Biochemist: The target is a thioredoxin domain-containing protein from Mycoplasmatota.

Target sequence: METIKSYEQFEKIVKKELIILIAKTRDCVVCNPLSNKLNEFMKEYKSIPHYQVYLEEIPLFQGQHLVFTVPTILVFSEGKEILRESRFIDFNKIQRLFDIYLN

Starting binder: SVNIDEMSKEELKEFAERMLEVMKDLELDENDPKYQEVEELVSDVMADDLSIEEMKEKAKKALRLLKQLILEKQ

A model of the two together, with the target as the first chain:
Amino acid sequence: METIKSYEQFEKIVKKELIILIAKTRDCVVCNPLSNKLNEFMKEYKSIPHYQVYLEEIPLFQGQHLVFTVPTILVFSEGKEILRESRFIDFNKIQRLFDIYLN
Amino acid sequence: SVNIDEMSKEELKEFAERMLEVMKDLELDENDPKYQEVEELVSDVMADDLSIEEMKEKAKKALRLLKQLILEKQ
């Protein structure tokens, strides 16, 4: 999974039609299983790029997007956040959203 | 995932239902005229009293409007 390393990098990739990312921290034990599940889920959606961001490494991202809990999955379309999932992440919801974009 | 032009009538109805599910998942504004227009188009597709070509045209329009509505989400 590609790691976003700067806010400038994020600003370039977020302009795509559809992207998904997981916001996490290095000391988040439950973040690794979720990252693995996201990687597995994204095998069915190879045309949609997916990323991770470590919030302590890009504080501007945390502040600009108001990410107060980890892990958080965010979906963006054309520069705008269109879906946010945390705690009980429903991959069926993500799947339904992706399916209408890939038609 | 086949495109709309390749869908059967049953697939078109399922796709229309999926569009309604996404509208609820994303908690889109039910008072927006685009929301109401998408609902009407989807209802027409699900009623199945149209030709398959009319269903395809309504489904394409509904999808285009839905994507616009999603980008307008607050």

Structural biologist: All the structures and outcomes here are computed, and none is measured.

Biochemist: The first mutant is N3L/I4L/R18T. In binder helix 1, N3 grazes target N103 and I4 has no steady contact. R18, in helix 2, lies against target I100 and forms a salt bridge with D99. What happens?

Structural biologist: It is predicted to impair binding, so the starting design remains the baseline. Both leucines reach N103, and T18 touches target R96 and I100. Threonine cannot keep the salt bridge, which may contribute.

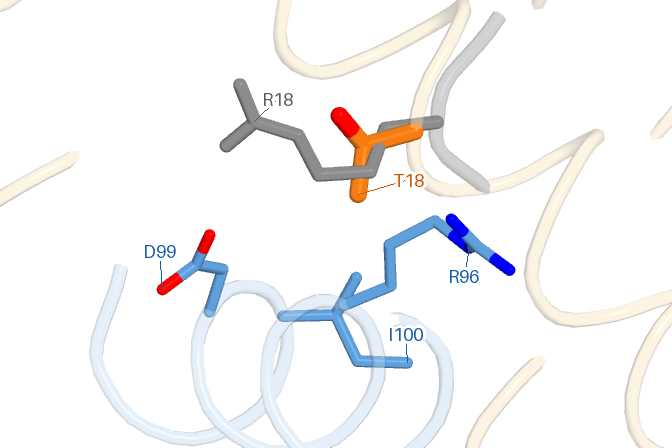
R18T beside target R96, D99 and I100, with the old side chain gray, the new one orange and target residues blue. These views use one predicted model apiece and draw its polar contacts as dashes; the discussion ignores those that don't recur across predictions.

Biochemist: What about F15M/E21S/I70L? In helix 2, F15 rests on target I100 and N103, and E21 on R96. I70, in helix 4, meets target I82 and Y101.

Structural biologist: It comes out far behind in the prediction, with no reliable binding arrangement. Reshaping two hydrophobic contacts at once may be too much, but no single change can be blamed.

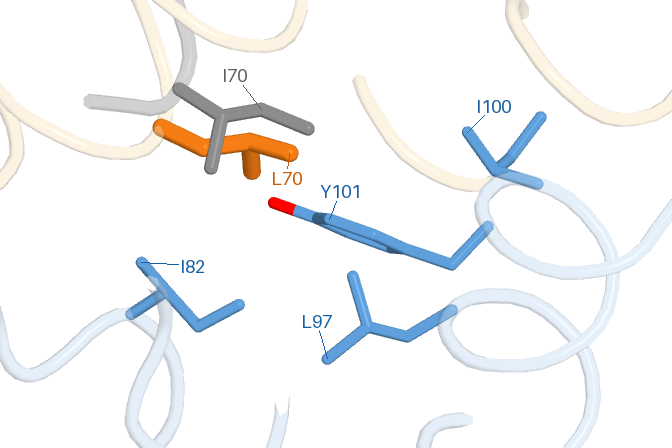
I70L with target I82, L97, I100 and Y101.

Biochemist: And N3K/E6K/Q74N? N3 only brushes target N103, while E6 and the binder's terminal Q74 have no lasting contacts.

Structural biologist: This is predicted to improve binding and becomes the baseline. K3 hydrogen-bonds to the backbone of target L102 and lies against N103, which binder M7 now also reaches. K6 stays free, and N74 grazes target K80. Added positive charge may suit the target's C-terminus at N103, though the three changes aren't separated.

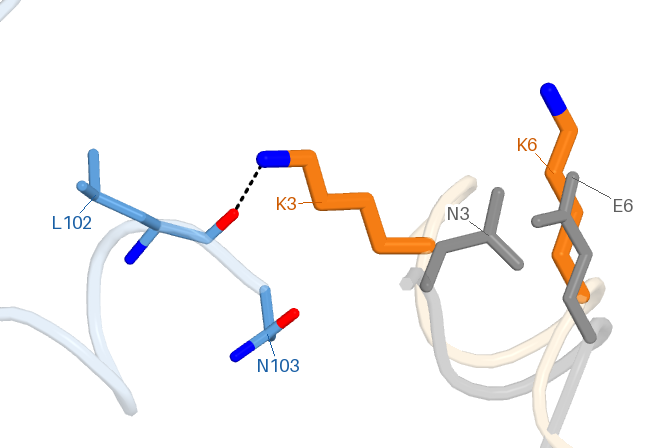
N3K/E6K near target L102 and N103.

Biochemist: How does R18K/M19Q fare? In this baseline R18 touches target R96 and I100, and its neighbor M19 just reaches I100.

Structural biologist: It is predicted to be neutral, so the baseline stays. K18 keeps both contacts and adds a salt bridge to target D99, while Q19 remains marginal. The contacts don't explain why the bridge brings no net gain.

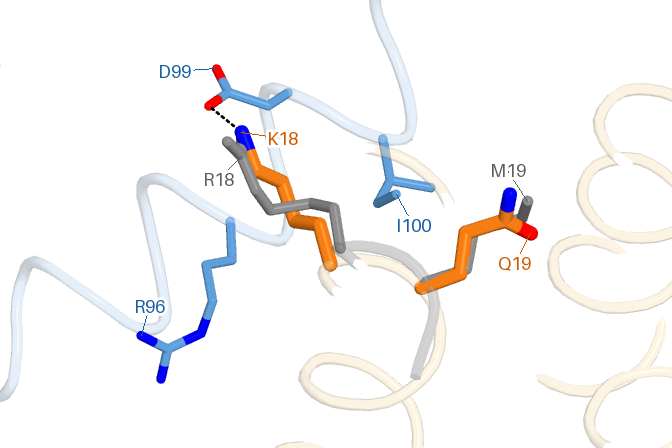
R18K/M19Q beside target R96, D99 and I100.

Biochemist: Take D25E/E27K. D25, in helix 2, touches target K93 and pairs with the charge of R96. E27 is in a loop without a steady partner.

Structural biologist: The pair is predicted to be deleterious. E25 keeps the salt bridge and the K93 contact, and K27 engages nothing, so the contacts offer no clear cause.

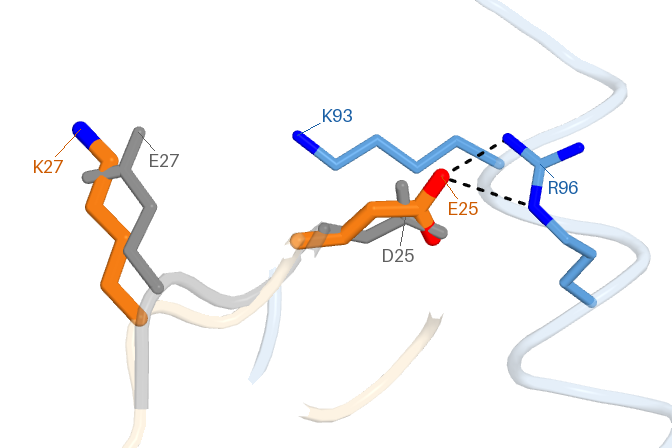
D25E/E27K with target K93 and R96.

Biochemist: What of K3E/K67W? K3 binds target L102 and N103. K67, in helix 4, lies on target Y101 and forms a salt bridge to target E17.

Structural biologist: Binding is predicted to be greatly impaired. W67 spreads over target L97, I100 and Y101, but the bridge is gone and binder I70 loses Y101. E3 drops the backbone hydrogen bond. Extra hydrophobic surface apparently doesn't make up for these losses.

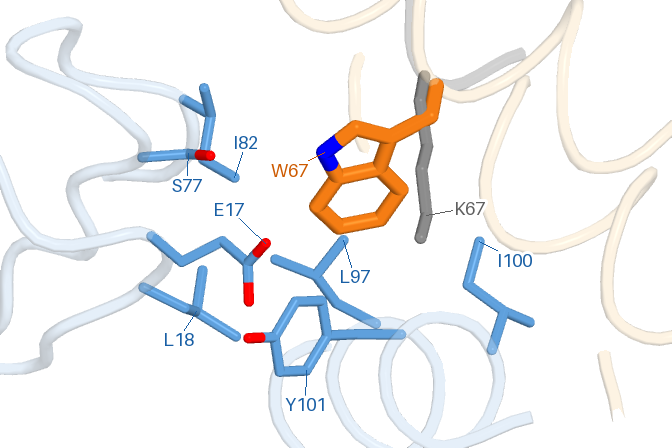
K67W among target E17, L97, I100 and Y101.

Biochemist: Now E21L/L66A/L71F. E21 touches target R96. In helix 4, L66 meets target I100, while L71 rests on S77 and makes a backbone hydrogen bond to K80.

Structural biologist: The prediction puts it far behind. L21 still touches R96, but A66 falls short of I100. F71 keeps the backbone bond and leans on K80 instead of S77, and binder K67 loses its salt bridge. Thinner coverage of I100 is one plausible cost.

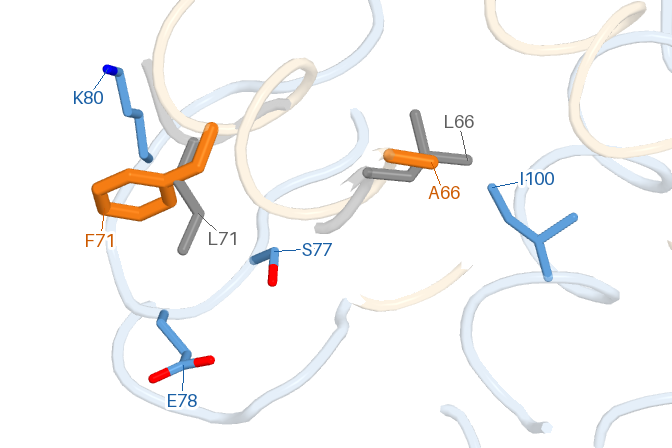
L71F/L66A with target S77, E78, K80 and I100.

Biochemist: And D25F/E72R? D25 has its bridge to target R96 and its contact with K93. E72, in helix 4, skims target K80.

Structural biologist: It is predicted to impair binding. F25 lies against K93 and R96 but cannot pair with a charge, and binder E21 takes up the bridge. R72 still skims K80. This basic patch may prefer aspartate, although a positive R72 near K80 could also hurt.

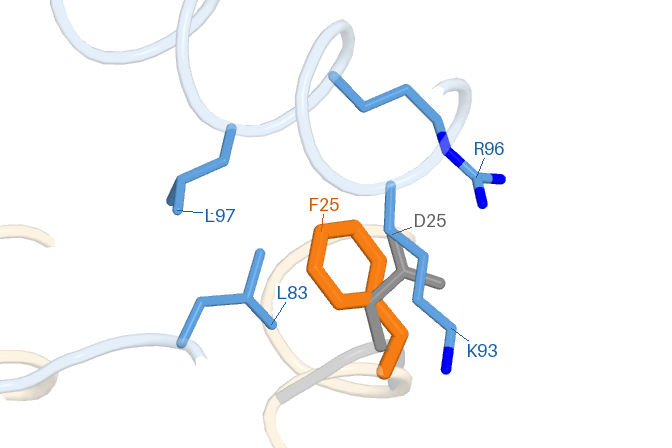
D25F beside target L83, K93, R96 and L97.

Biochemist: What about K3F/E21K/L71Y? K3 holds target L102 and N103, E21 sits on R96, and L71 engages S77 and K80.

Structural biologist: This is predicted to be strongly deleterious. F3 keeps N103 but loses the hydrogen bond, and Y71 shifts its side chain from S77 to K80. K21 places a positive charge against R96, which is probably unfavorable.

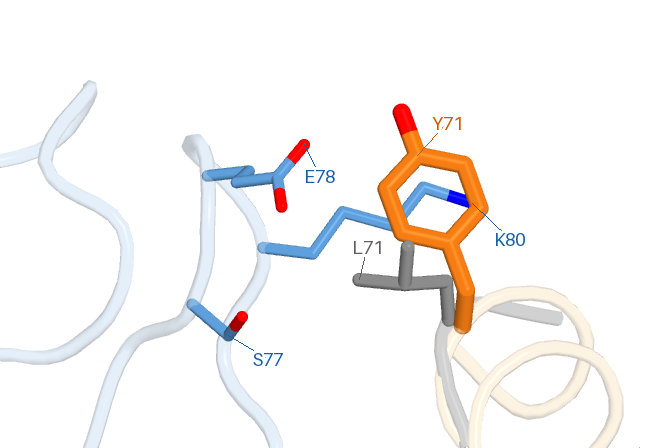
L71Y with target S77, E78 and K80.

Biochemist: Consider K3N/L26Y/L71K. K3 and L71 have the partners just described, and L26, in helix 2, touches L83 on a target strand.

Structural biologist: It trails by a wide margin in the prediction. Y26 hydrogen-bonds to the backbone of target I82 and touches L97, but N3 loses its contacts and K71 meets target K80 without the backbone bond. Binder V22 also loses L97, and K67 its salt bridge. The new contacts seem to displace established ones.

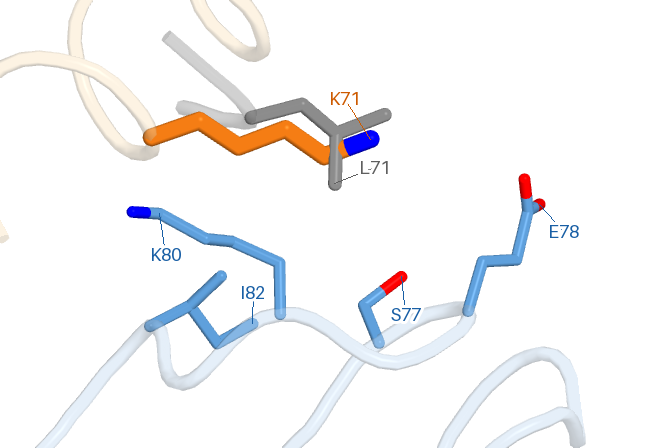
L71K with target S77, E78, K80 and I82.

Biochemist: How about D25T/I70L/L71F? D25 engages target K93 and R96, I70 covers I82 and Y101, and L71 contacts S77 and K80.

Structural biologist: It is predicted to impair binding severely, and the binder finds no dependable placement. Removing the acid while reshaping helix 4 may unsettle both helices' contacts.

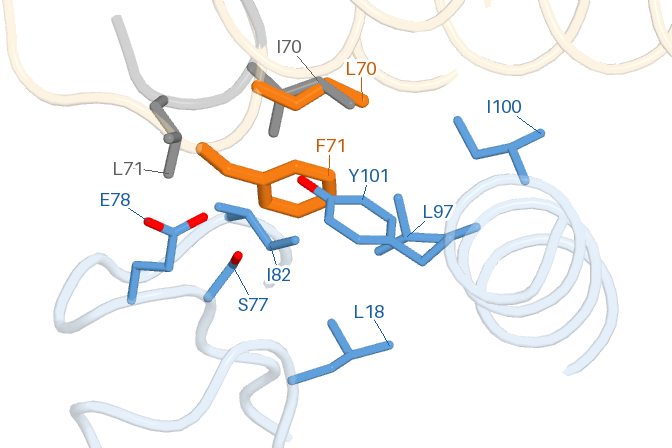
L71F/I70L overlaid on the baseline pose, near target S77, I82 and Y101.

Biochemist: And K3I/E21W/D25W? K3 meets target L102 and N103, both acids contact R96, and D25 also touches K93.

Structural biologist: It comes out far behind in the prediction, again without a trustworthy complex. Two tryptophans one helical turn apart remove the negative charge facing R96 and could crowd it.

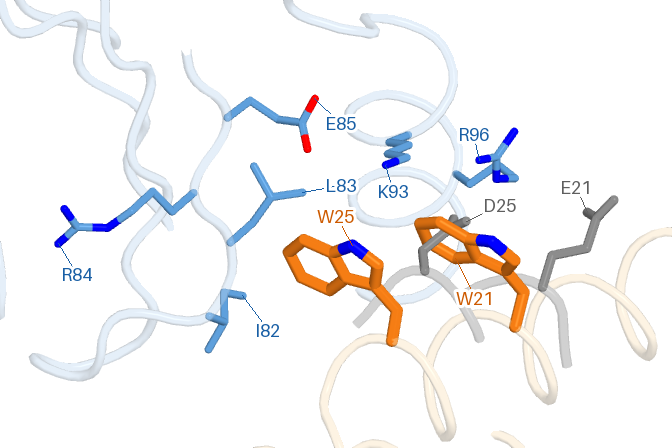
D25W/E21W near target L83, K93 and R96.

Biochemist: What does K3W/L26A/K73N do? K3 binds the target's last two residues, L26 touches L83, and K73, in the binder's tail, makes a backbone hydrogen bond to target K80.

Structural biologist: It is predicted to be highly deleterious, and the binding geometry is uncertain. Losing the charge at position 3 or shortening L26 could matter, but there are no reliable contacts to judge by.

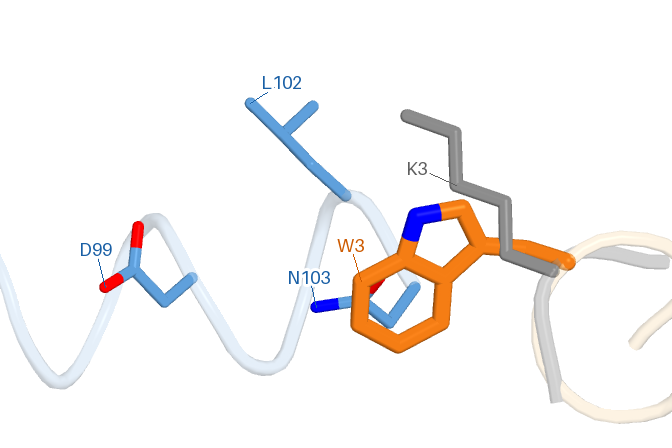
K3W overlaid on the baseline pose, beside target D99, L102 and N103.

Biochemist: Then M7K/R18K. M7, in the loop after helix 1, rests on target N103, and R18 on R96 and I100.

Structural biologist: This is predicted to be beneficial and becomes the baseline. K7 hydrogen-bonds to the backbone of N103 and K18 forms a salt bridge to target D99, although binder L71 loses its backbone bond. R18K was neutral alongside M19Q, so K7 may be helping, or Q19 may have masked a gain.

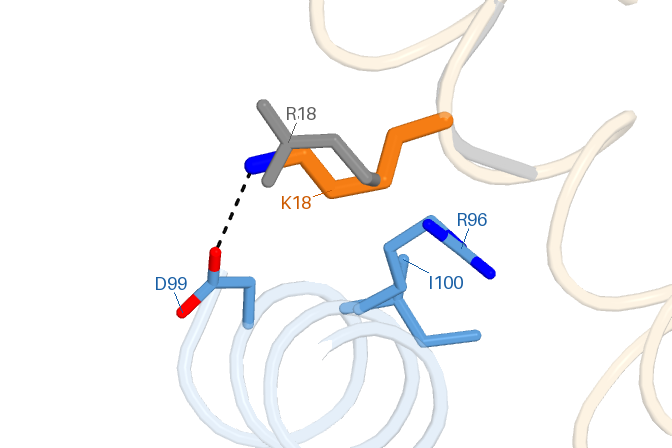
R18K with target R96, D99 and I100.

Biochemist: What about K3N/I70F? K3 now simply rests on target N103, and I70 still covers I82 and Y101.

Structural biologist: It falls behind in the prediction, even though N3 hydrogen-bonds to the backbone of target L102. F70 leaves I82 for L97, I100 and Y101, while binder L63 and L66 lose I100 and L26 loses L83. The larger ring may push its neighbors off the target.

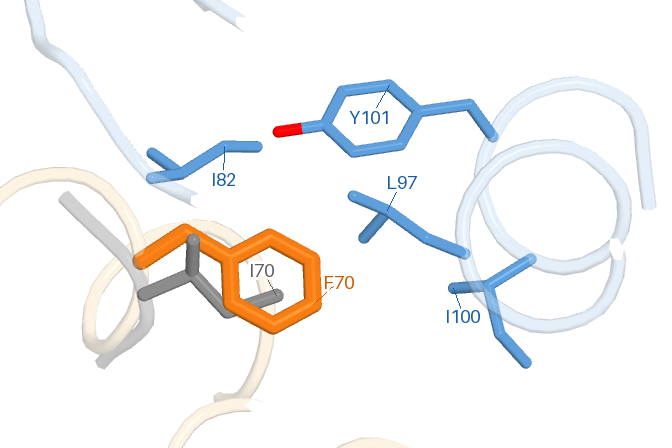
I70F among target I82, L97, I100 and Y101.

Biochemist: And K3E/D25E? K3 touches target N103, while D25 touches K93 and bridges to R96.

Structural biologist: Binding is predicted to be much impaired. Both glutamates keep those contacts, but binder L26 loses target L83. An acid near the target's terminal carboxylate may be repelled, though D25E has also appeared in another mutant that fell behind.

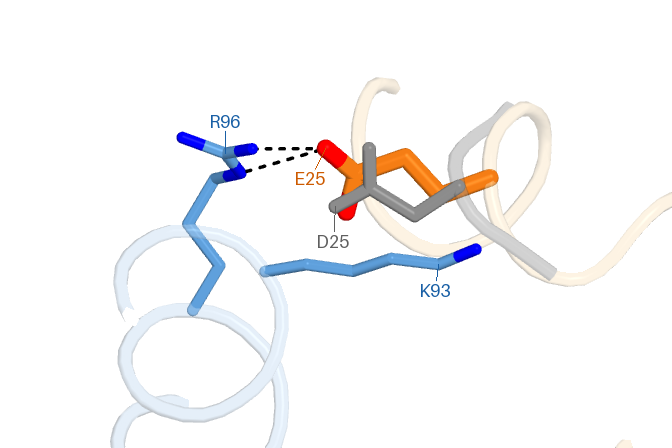
D25E beside target K93 and R96.

Biochemist: Take F15A/E21Y/L71N. F15 lies on target I100 and N103, E21 on R96, and L71 now on S77 and E78.

Structural biologist: It is predicted to be strongly deleterious. Y21 keeps R96, and N71 hydrogen-bonds to S77 and, through the backbone, to K80. But A15 has no steady contact, and binder K18 loses its packing against D99 and I100. Removing the phenyl ring probably leaves I100 less well enclosed.

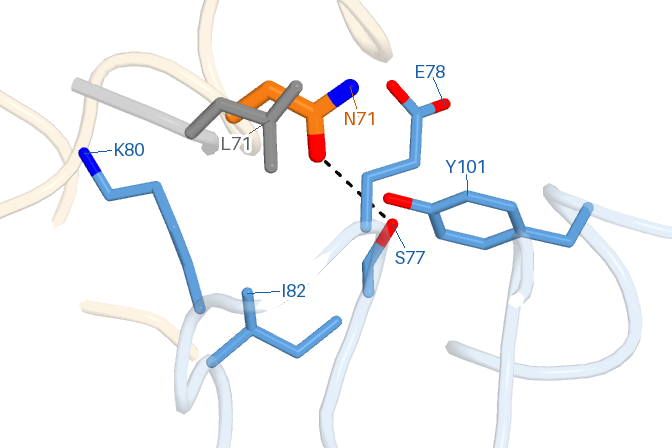
L71N with target S77, E78 and K80.

Biochemist: How does L63Y/I70F do? Both are in helix 4, L63 against target I100 and N103, and I70 against I82 and Y101.

Structural biologist: The prediction leaves it far behind, with no convincing docked structure. Two aromatic rings may overfill a face that fits with smaller aliphatic side chains.

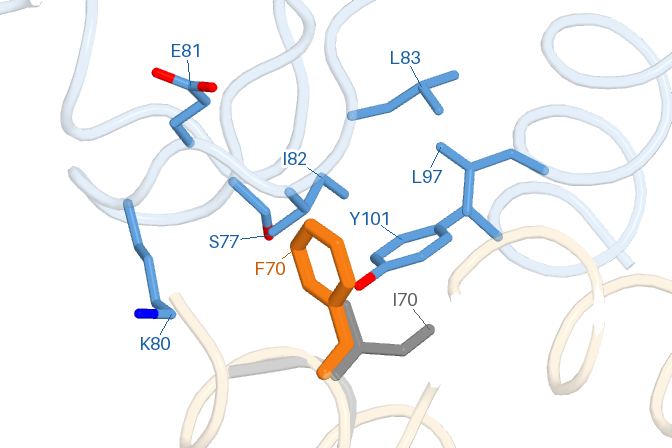
I70F overlaid on the baseline pose, near target I82, L97 and Y101.

Biochemist: And I4L/D25N/L71I? I4 now touches target N103, D25 meets K93 and R96, and L71 sits on S77 and E78.

Structural biologist: These changes are predicted to impair binding sharply. L4 keeps N103, but uncharged N25 loses the R96 bridge. I71 trades E78 for K80, while binder L66 loses I100 and K73 its backbone bond. Both charge and exact shape may count here.

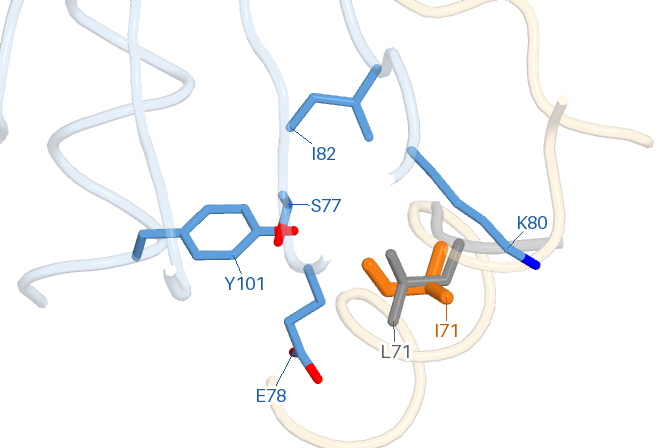
L71I with target S77, E78, K80 and I82.

Biochemist: Which design is best overall?

Structural biologist: The one carrying N3K/E6K/M7K/R18K/Q74N. It comes out far ahead of the start in the prediction, with a confidently modelled interface.

Final binder: SVKIDKKSKEELKEFAEKMLEVMKDLELDENDPKYQEVEELVSDVMADDLSIEEMKEKAKKALRLLKQLILEKN

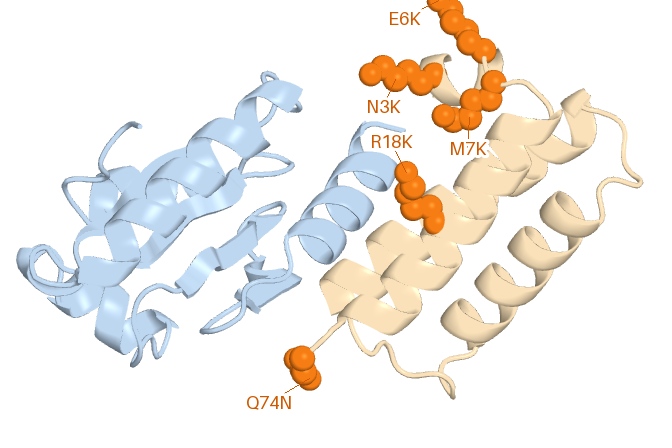
The whole final complex, with the target pale blue, the binder pale orange and side chains that differ from the start as orange spheres.

Biochemist: So what does this target want from a binder?

Structural biologist: The predictions favor a close hydrophobic fit around target I100, supplied by binder F15, V22, L63 and L66. Binder L26 and I70 extend it to target L83, I82 and Y101, and L71 rests against S77 and E78. Around that core they favor complementary charges: binder D25 and E21 facing target R96, K18 paired with D99, K67 with target E17, and lysines at positions 3 and 7 near the target's C-terminus.

They disfavor mutants that shrink the core side chains, put aromatic rings at 63, 67, 70 or 71, or place an acid at 3. Every mutant replacing E21, D25, I70 or L71 also falls behind, even with conservative substitutions. Because the changes always come in groups, these are trends, and no single residue's contribution is established.